# Fitting a helical minibinder to a mixed surface on a plant virus protein

Uncharacterized protein 7 from Soybean chlorotic mottle virus posed a problem of mixed chemistry. Its binding site spread nonpolar side chains across strands, loops and a helix, among charged groups and exposed backbone. Covering such a surface displaces water from greasy and polar atoms alike, and the polar ones then need new partners.

Target sequence: MNSDSVICLASLSNYCQYHILGIINNRIVPILIDTGASWSHISASFLKTHQIKNCEEKSVRRFDGTTKKLNKKTLIEIDLSGIQNVKLELYVDEEPNKILLGTDFLENFYFKIESDCLFLNQNQHPRFKLHEDKIFEIIQDLTIPNGI

Starting minibinder, 85 residues: QKLTKEEIEELKRIMREALEKIDKVDDPREAVKIINKGALEVIEVLRRGGKAGLISELISEYGIDLAEIFQGKQVKEFEKFLELQ

Here is the predicted structure of the unmutated complex.
């Protein structure tokens, strides 16, 4: 079976990841869907302080195969692509501008992942291939009203 | 392979209609719905024409992202890309 080293070759050629668009706290956010992650997690920068609670420490495997211990969680409503709303528990990470939904999320659906779409049961979500540096700029232009 | 003239005009229409709607919205949920619908329409035009690979080429060759296009960025670059196909 293929090793973890094969997975890393694709990331060296282009630092782009496929996202769906979501809404958290009335802000448009990019959401990464990752079948290689057991636990969903979210950057604290997307959350209000009262949404963050302490929890038992959990070792969370990141996209790059490294593990980080997280001791905070949130239970929030997330709009997915403007067509379905889910209430989901996520671990809170200090790394900025990252929202990742793992298999803990995906196992609640009959799902299919294609290069340009994610299907969750019968809902079709377009996927966008976003450069990491551009994700924040795009979202800020749409979700921050002029003068704030 | 090559986009037909009909496909190019359809893709330009999809983009311009979505941008006109987005310019009038201040609700992020409505904005995401417009972007989502526009992206699905672009995908369907390309798939129906057997040209689904152009989405990947647009990003890798030209650095143009559909999410940026539907937010009003790189519109001229996208139209130029379509005309070169």
């Amino acid at each position: 079976m293929n090793s973890d080293s094969v997975i890393c070759l694709a990331s060296l050629s282009n630092y782009c990841q496929y996202h769906i668009l979501g809404i958290i706290n009335n802000r448009i956010v990019p959401i990464l869907i990752d079948t290689g992650a057991s636990w969903s997690h979210i950057s604290a920068s997307f959350l209000k302080t009262h949404q963050i609670k302490n929890c038992e420490e959990k070792s969370v495997r990141r996209f790059d195969g490294t593990t980080k211990k997280l001791n905070k969680k949130t239970l929030i409503e997330i709009d997915l692509s403007g067509i379905q709303n889910v209430k989901l528990e996520l671990y809170v990470d200090e790394e900025p501008n990252k929202i990742l939904l793992g298999t803990d999320f995906l196992e609640n659906f009959y799902f299919k992942i294609e290069s340009d779409c994610l299907f969750l049961n019968q809902n079709q979500h377009p996927r966008f291939k976003l450069h990491e540096d551009k994700i924040f700029e795009i979202i800020q232009d749409l979700t921050i009203p002029n003068g704030i | 392979q090559k986009l037909t003239k009909e496909e190019i005009e359809e893709l330009k229409r999809i983009m311009r209609e979505a941008l006109e709607k987005i310019d009038k919205v201040d609700d992020p949920r409505e904005a995401v719905k417009i972007i989502n619908k526009g992206a699905l329409e672009v995908i369907e035009v390309l798939r129906r024409g057997g040209k689904a690979g152009l989405i990947s080429e647009l990003i890798s060759e030209y650095g143009i992202d559909l999410a940026e296009i539907f937010q009003g960025k790189q519109v001229k670059e996208f139209e130029k890309f379509l005309e070169l196909q």

All structures and changes in binding described here were computed, not measured. At the start, the binder's second helix made most of the contacts, with Val32 against target Ile23 and Ile28, and Ala39 against target Pro126 and Phe128. Its third helix reached target Ile138. A script chose the edits, applying each step to the best design so far.

## The target helix and the nonpolar strands

In step 1, variant Q71W had higher predicted target affinity than the starting design. On the third helix, Gln71 had only grazed target Leu142, whereas the broad indole of Trp71 lay against both Leu142 and Asp141. The added cover may have helped, although binder Ile35 lost touch with target Phe128. Q71W was carried forward.

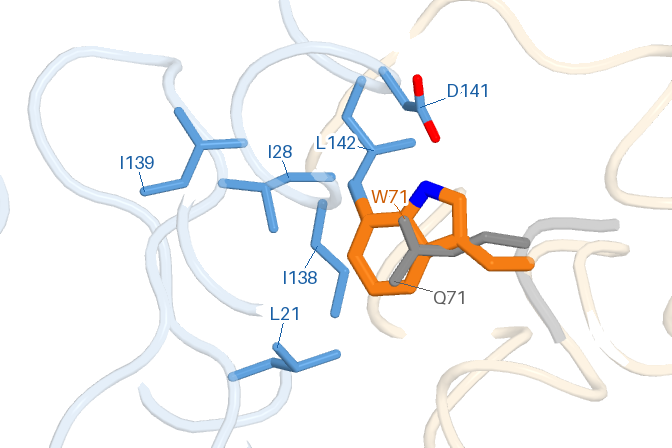
Q71W near target Ile138, Asp141 and Leu142, with the old side chain gray, the new one orange and target residues blue. Throughout, dashed lines are the polar contacts of just the one model drawn; the text follows the consensus of the predictions, so the two can differ.

Under the V32T and N36W variant of step 2, interaction with the target was predicted to be strongly disfavoured. Val32 had nestled against target Ile23, Ile28 and Ser81, while Asn36, a turn further along, had hydrogen-bonded to that serine. The variant could not be placed reliably. Added polarity at 32 or bulk at 36 could have been responsible, and both edits were dropped.

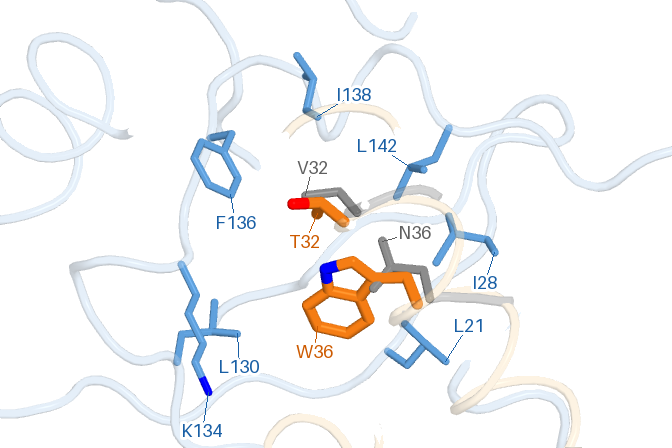
V32T and N36W, with the old binder laid onto the new pose, and target Leu21, Ile28, Leu130 and Ile138.

## The acidic edge

With R47Y installed in step 3, the binder was predicted to be probably inferior. At the end of the second helix, Arg47 had formed salt bridges with target Glu114 and Asp116. Neutral tyrosine touched and hydrogen-bonded to Asp116 alone, in a shifted pose, suggesting that this edge preferred a positive charge. Arginine stayed.

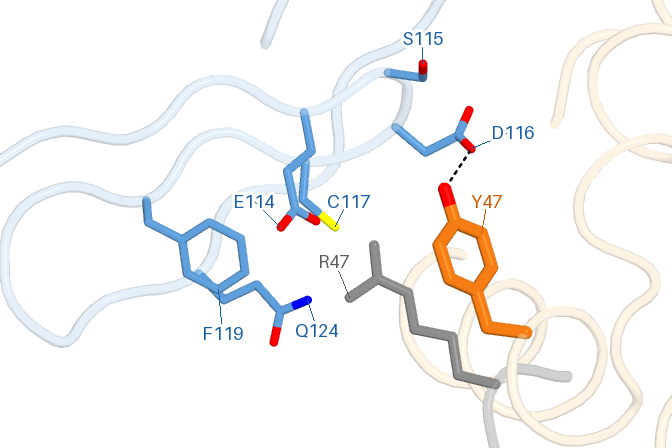
R47Y beside target Glu114 and Asp116.

## The Pro126 patch and the periphery

In step 4, the variant combining A39H and W71P had lower predicted affinity than the best design so far and was discarded. His39 kept alanine's contact with target Phe128 and traded Pro126 for a hydrogen bond to the Arg127 backbone. Pro71 retained target Leu142 but not Asp141. Proline can distort a helix, though its effect was not isolated.

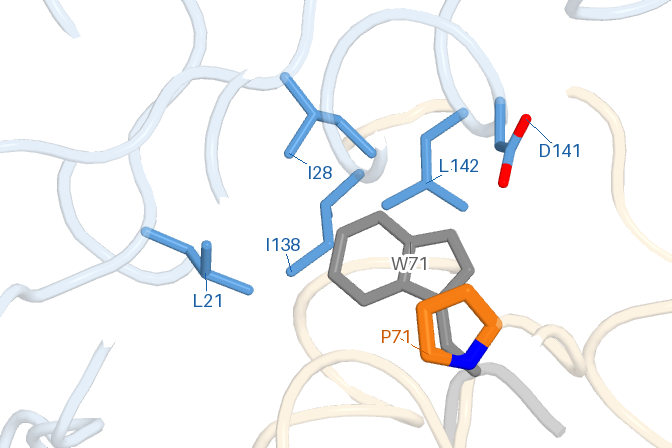
W71P near target Asp141 and Leu142.

Under D26E, in step 5, the modelled interaction was disfavoured, and the edit was not kept. Neither aspartate nor glutamate at this binder loop position touched the target steadily. Binder Glu68 lost a salt bridge to target Lys134, but the contacts offered no clear explanation.

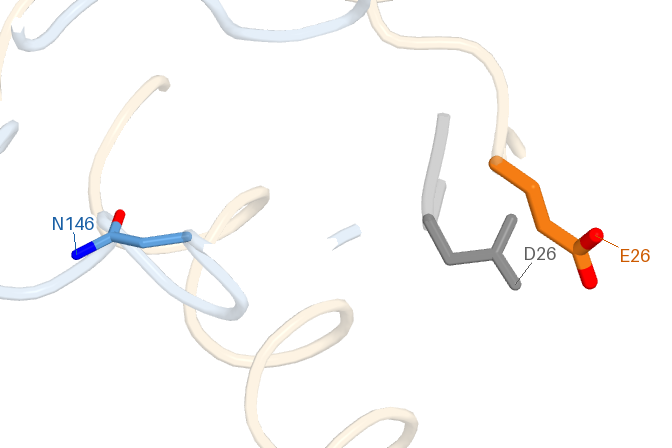
D26E shown with target Asn146.

With W71N installed in step 6, the binder was expected to prove roughly equivalent. Asparagine gave up target Asp141 and Leu142 and merely brushed Ile138 as the pose moved. A large ring at 71 therefore seemed dispensable, although Trp71 remained in the best design so far.

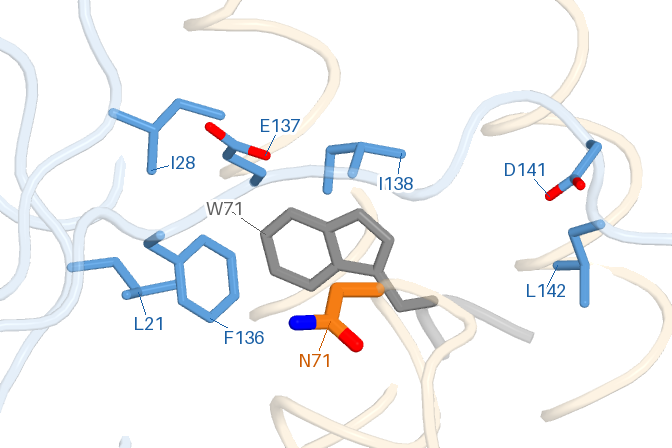
W71N near target Ile138, Asp141 and Leu142.

## From Asp116 to the Phe128 loop

In step 7, the variant bearing E7D, R47K and G63V had higher predicted affinity. Position 7, on the first helix, made no steady contact before or after. Lys47 kept the salt bridge to target Asp116 but lost Glu114. On the third helix, Val63 reached target Leu21 and Phe128, where glycine had made no lasting contact. This new nonpolar packing was a plausible source of the gain, but the pose shifted and no edit was tested alone. All three were carried forward.

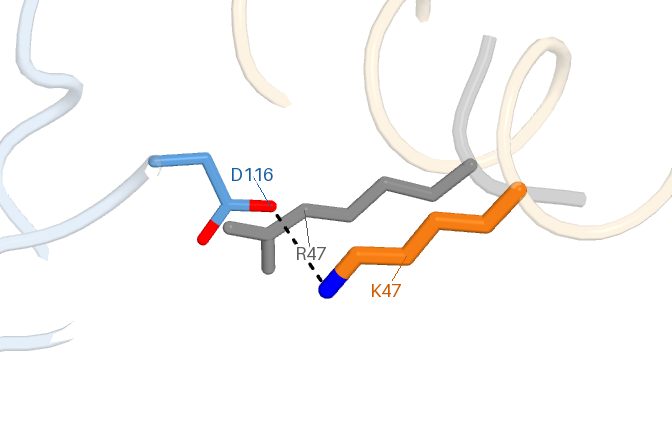
R47K beside target Asp116, with the old binder laid onto the new pose.

Under L40F and S60Y, in step 8, predicted binding was essentially unaffected. Phe40 added target Cys117 to leucine's contacts with Gln124 and Pro126. Tyr60, on the third helix, stretched along target Phe128 to His131, exchanging serine's hydrogen bond to the Lys129 backbone for one to the His131 backbone. Wider contact brought no evident benefit, and neither edit was retained.

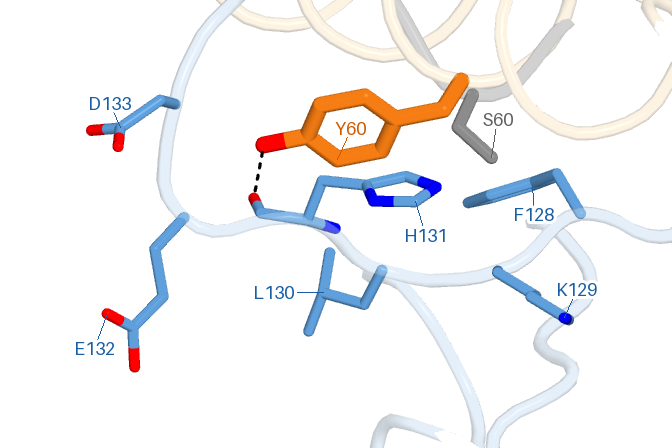
S60Y along target Phe128 to Asp133, with the old binder laid onto the new pose.

With P28T and V63Y installed in step 9, the binder was predicted to be far inferior. Pro28, at the start of the second helix, had rested on target Asn26 and Ile28; threonine met Ile23 and Ile28 and hydrogen-bonded to Asn26 and Asn146. Tyr63 added target Pro126 to valine's partners, but binder Ile35 left target Leu21 as the pose moved. Crowding by the ring or loss of the rigid proline may have mattered. Both edits were dropped.

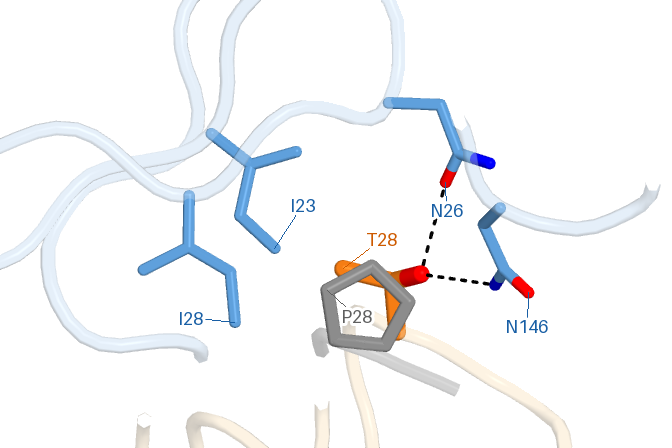
P28T among target Ile23, Asn26, Ile28 and Asn146.

## Around Pro126 and Arg127

In step 10, variant A39H probably had lower predicted affinity and was set aside. Alanine by then touched only target Pro126, whereas histidine also reached Arg127 and Phe128 and hydrogen-bonded to the Arg127 backbone. The pose shifted and binder Ser60 lost its packing against target Lys129, which may have offset the local gains.

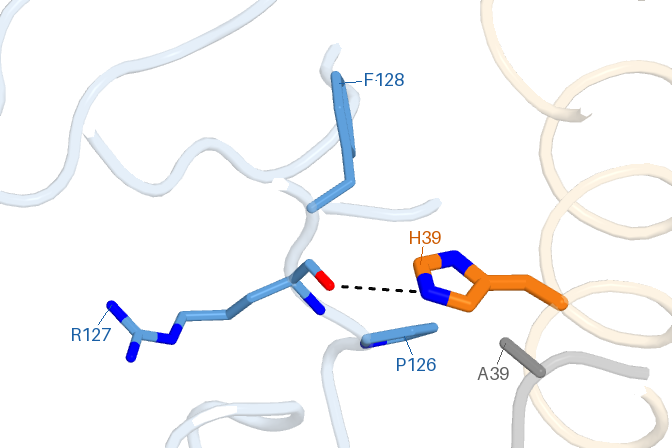
A39H against target Pro126, Arg127 and Phe128.

Under N36T, A39M and V75G, in step 11, the computed interaction was little changed. Thr36 preserved hydrogen bonding to target Ser81 and added contact with Ile83, while Met39 extended from target Pro126 to Phe128. Position 75 had no steady partner with either residue. The combination appeared tolerated but was not adopted.

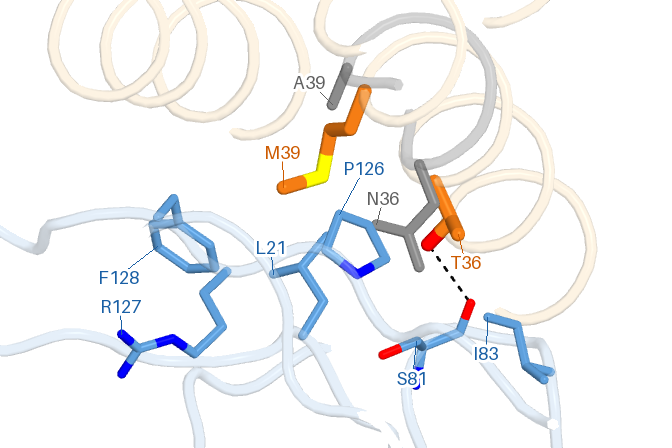
N36T and A39M near target Ser81, Ile83, Pro126 and Phe128.

With A39H and W71S installed in step 12, the binder was predicted to be superior, and both edits were carried forward. His39 again spanned target Pro126 to Phe128. Trp71 had lost steady contact in the best design so far, but the small Ser71 met target Leu142, and binder Gln74 gained a hydrogen bond to the target's Asn26 backbone. Only W71S distinguished this variant from step 10, so removing the indole apparently helped when histidine was present, perhaps by letting the third helix settle differently.

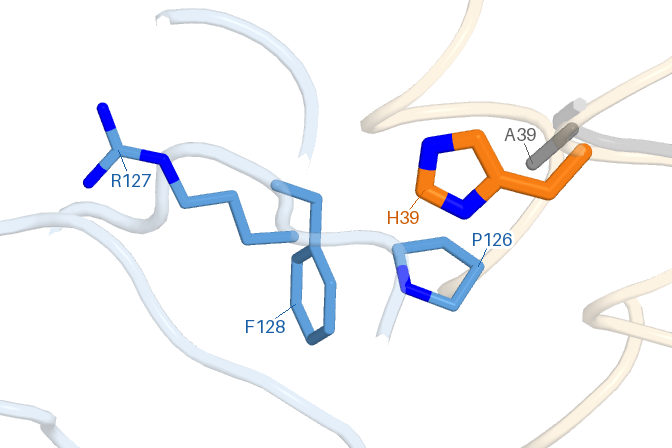
A39H beside target Pro126, Arg127 and Phe128.

In step 13, the variant with R29K, H39L and L40I had similar predicted affinity and was not kept. Lys29 still touched target Gly82 but lost arginine's contact with Ile23 and salt bridge to Asp79. Leu39 gave up target Arg127 and Ile40 gave up target Gln124, while both stayed on Pro126. The lost contacts seemed either minor or balanced by new ones from the third helix.

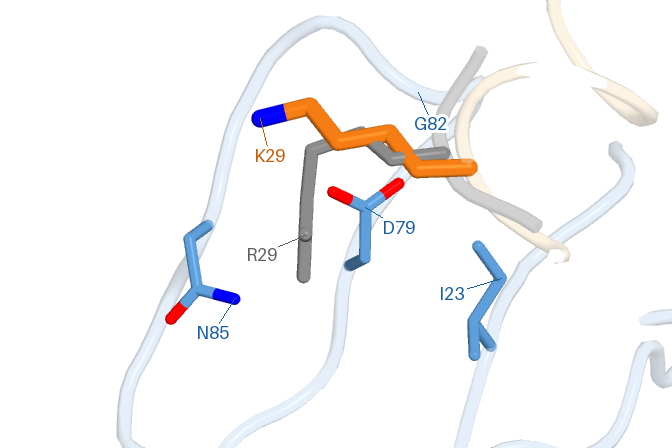
R29K near target Ile23, Asp79 and Gly82.

Under H39A and V63K, in step 14, interaction was predicted to be strongly disfavoured. Ala39 withdrew from target Arg127 and Phe128. Lys63 still lay against target Leu21 and Phe128 and hydrogen-bonded to the Pro126 backbone, which may have been poor repayment for bringing a charge into nonpolar surroundings. The two effects were not separated, and both edits were discarded.

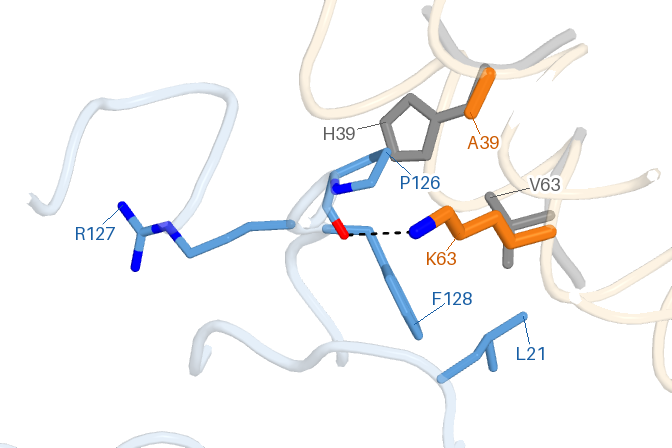
V63K and H39A near target Leu21, Pro126, Arg127 and Phe128.

## Ser81 and the target's C-terminal stretch

With N36D, S60Y and Q74F installed in step 15, the binder was expected to prove inferior. Asp36 lost the hydrogen bond to the target's Ser81 backbone, consistent with a carboxylate being unable to donate one. Tyr60 again switched its backbone partner from target Lys129 to His131. Phe74 touched target Ile138 but surrendered glutamine's bond to Asn26 and contact with Ile144. Any of these could have contributed, and none was retained.

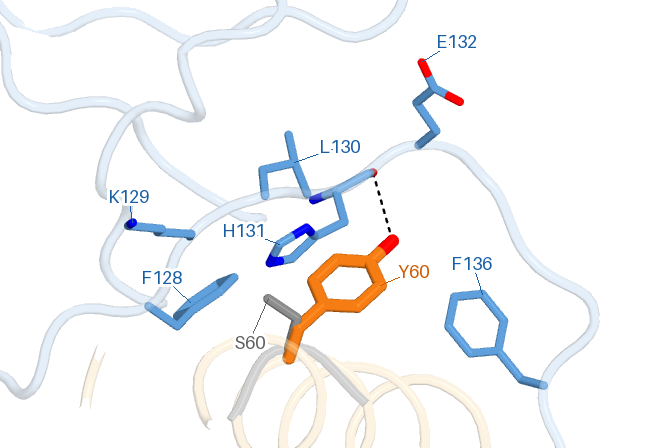
S60Y near target Phe128, Leu130, His131 and Phe136, with the old binder laid onto the new pose.

In step 16, the variant carrying I64L, V75Y and F78Y had lower predicted affinity and was rejected. Leu64 met target Phe128 in place of Leu130 and Ile138. Val75 and Phe78 had both covered target Ile144, with the phenylalanine also reaching Pro145 and Ile148, yet neither tyrosine held a steady contact. Loss of this nonpolar packing along the third helix was a likely cause.

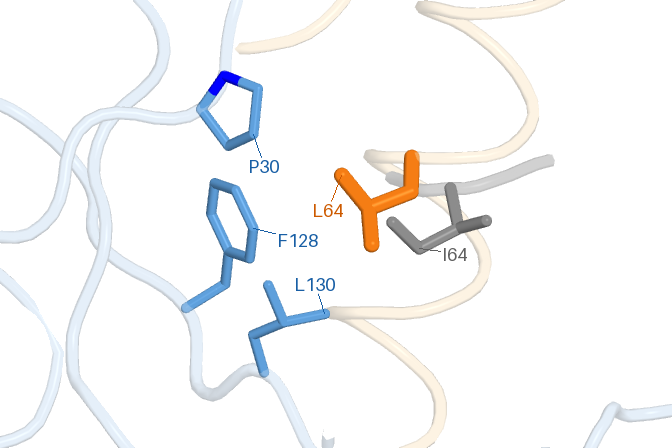
I64L near target Pro30, Phe128 and Leu130, with the old binder laid onto the new pose.

## The whole interface

The overall best design came from step 12 and was predicted to bind far better than the start. It carried E7D, A39H, R47K, G63V and Q71S.

Final sequence: QKLTKEDIEELKRIMREALEKIDKVDDPREAVKIINKGHLEVIEVLKRGGKAGLISELISEYVIDLAEIFSGKQVKEFEKFLELQ

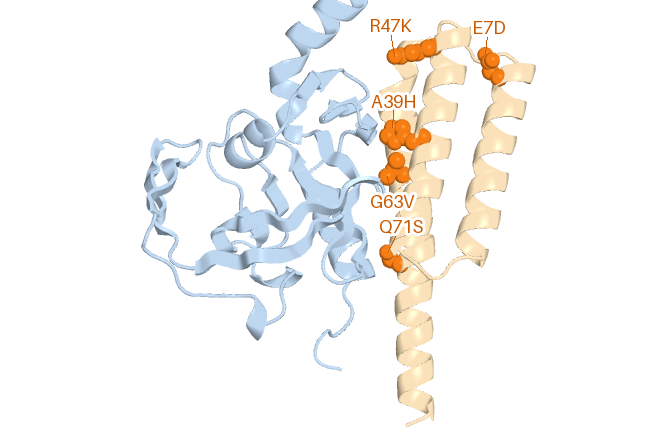
The final complex, with the target pale blue, the binder pale orange and side chains that differ from the start as orange spheres.

The predictions favoured a nonpolar core, with binder Pro28, Val32, Ile35 and Phe70 over the target's Leu21, Ile23 and Ile28 patch, and a compact Val63 against target Leu21 and Phe128. Binder Ile64, Val75 and Phe78 extended that cover toward the target's C terminus. Around it, the favoured designs had a small neutral hydrogen-bond donor at 36 for target Ser81, glutamine at 74 for the target's Asn26 backbone, and a positive charge at 47 for target Asp116. Binder positions 39 and 71 depended on context, with histidine and serine doing well together, while 40 accepted several nonpolar residues.

The predictions argued against bulk or charge at 36 and 63, threonine at 28 and 32, proline at 71, and tyrosines at 75 and 78, although each of these warnings rested on edits made in combination.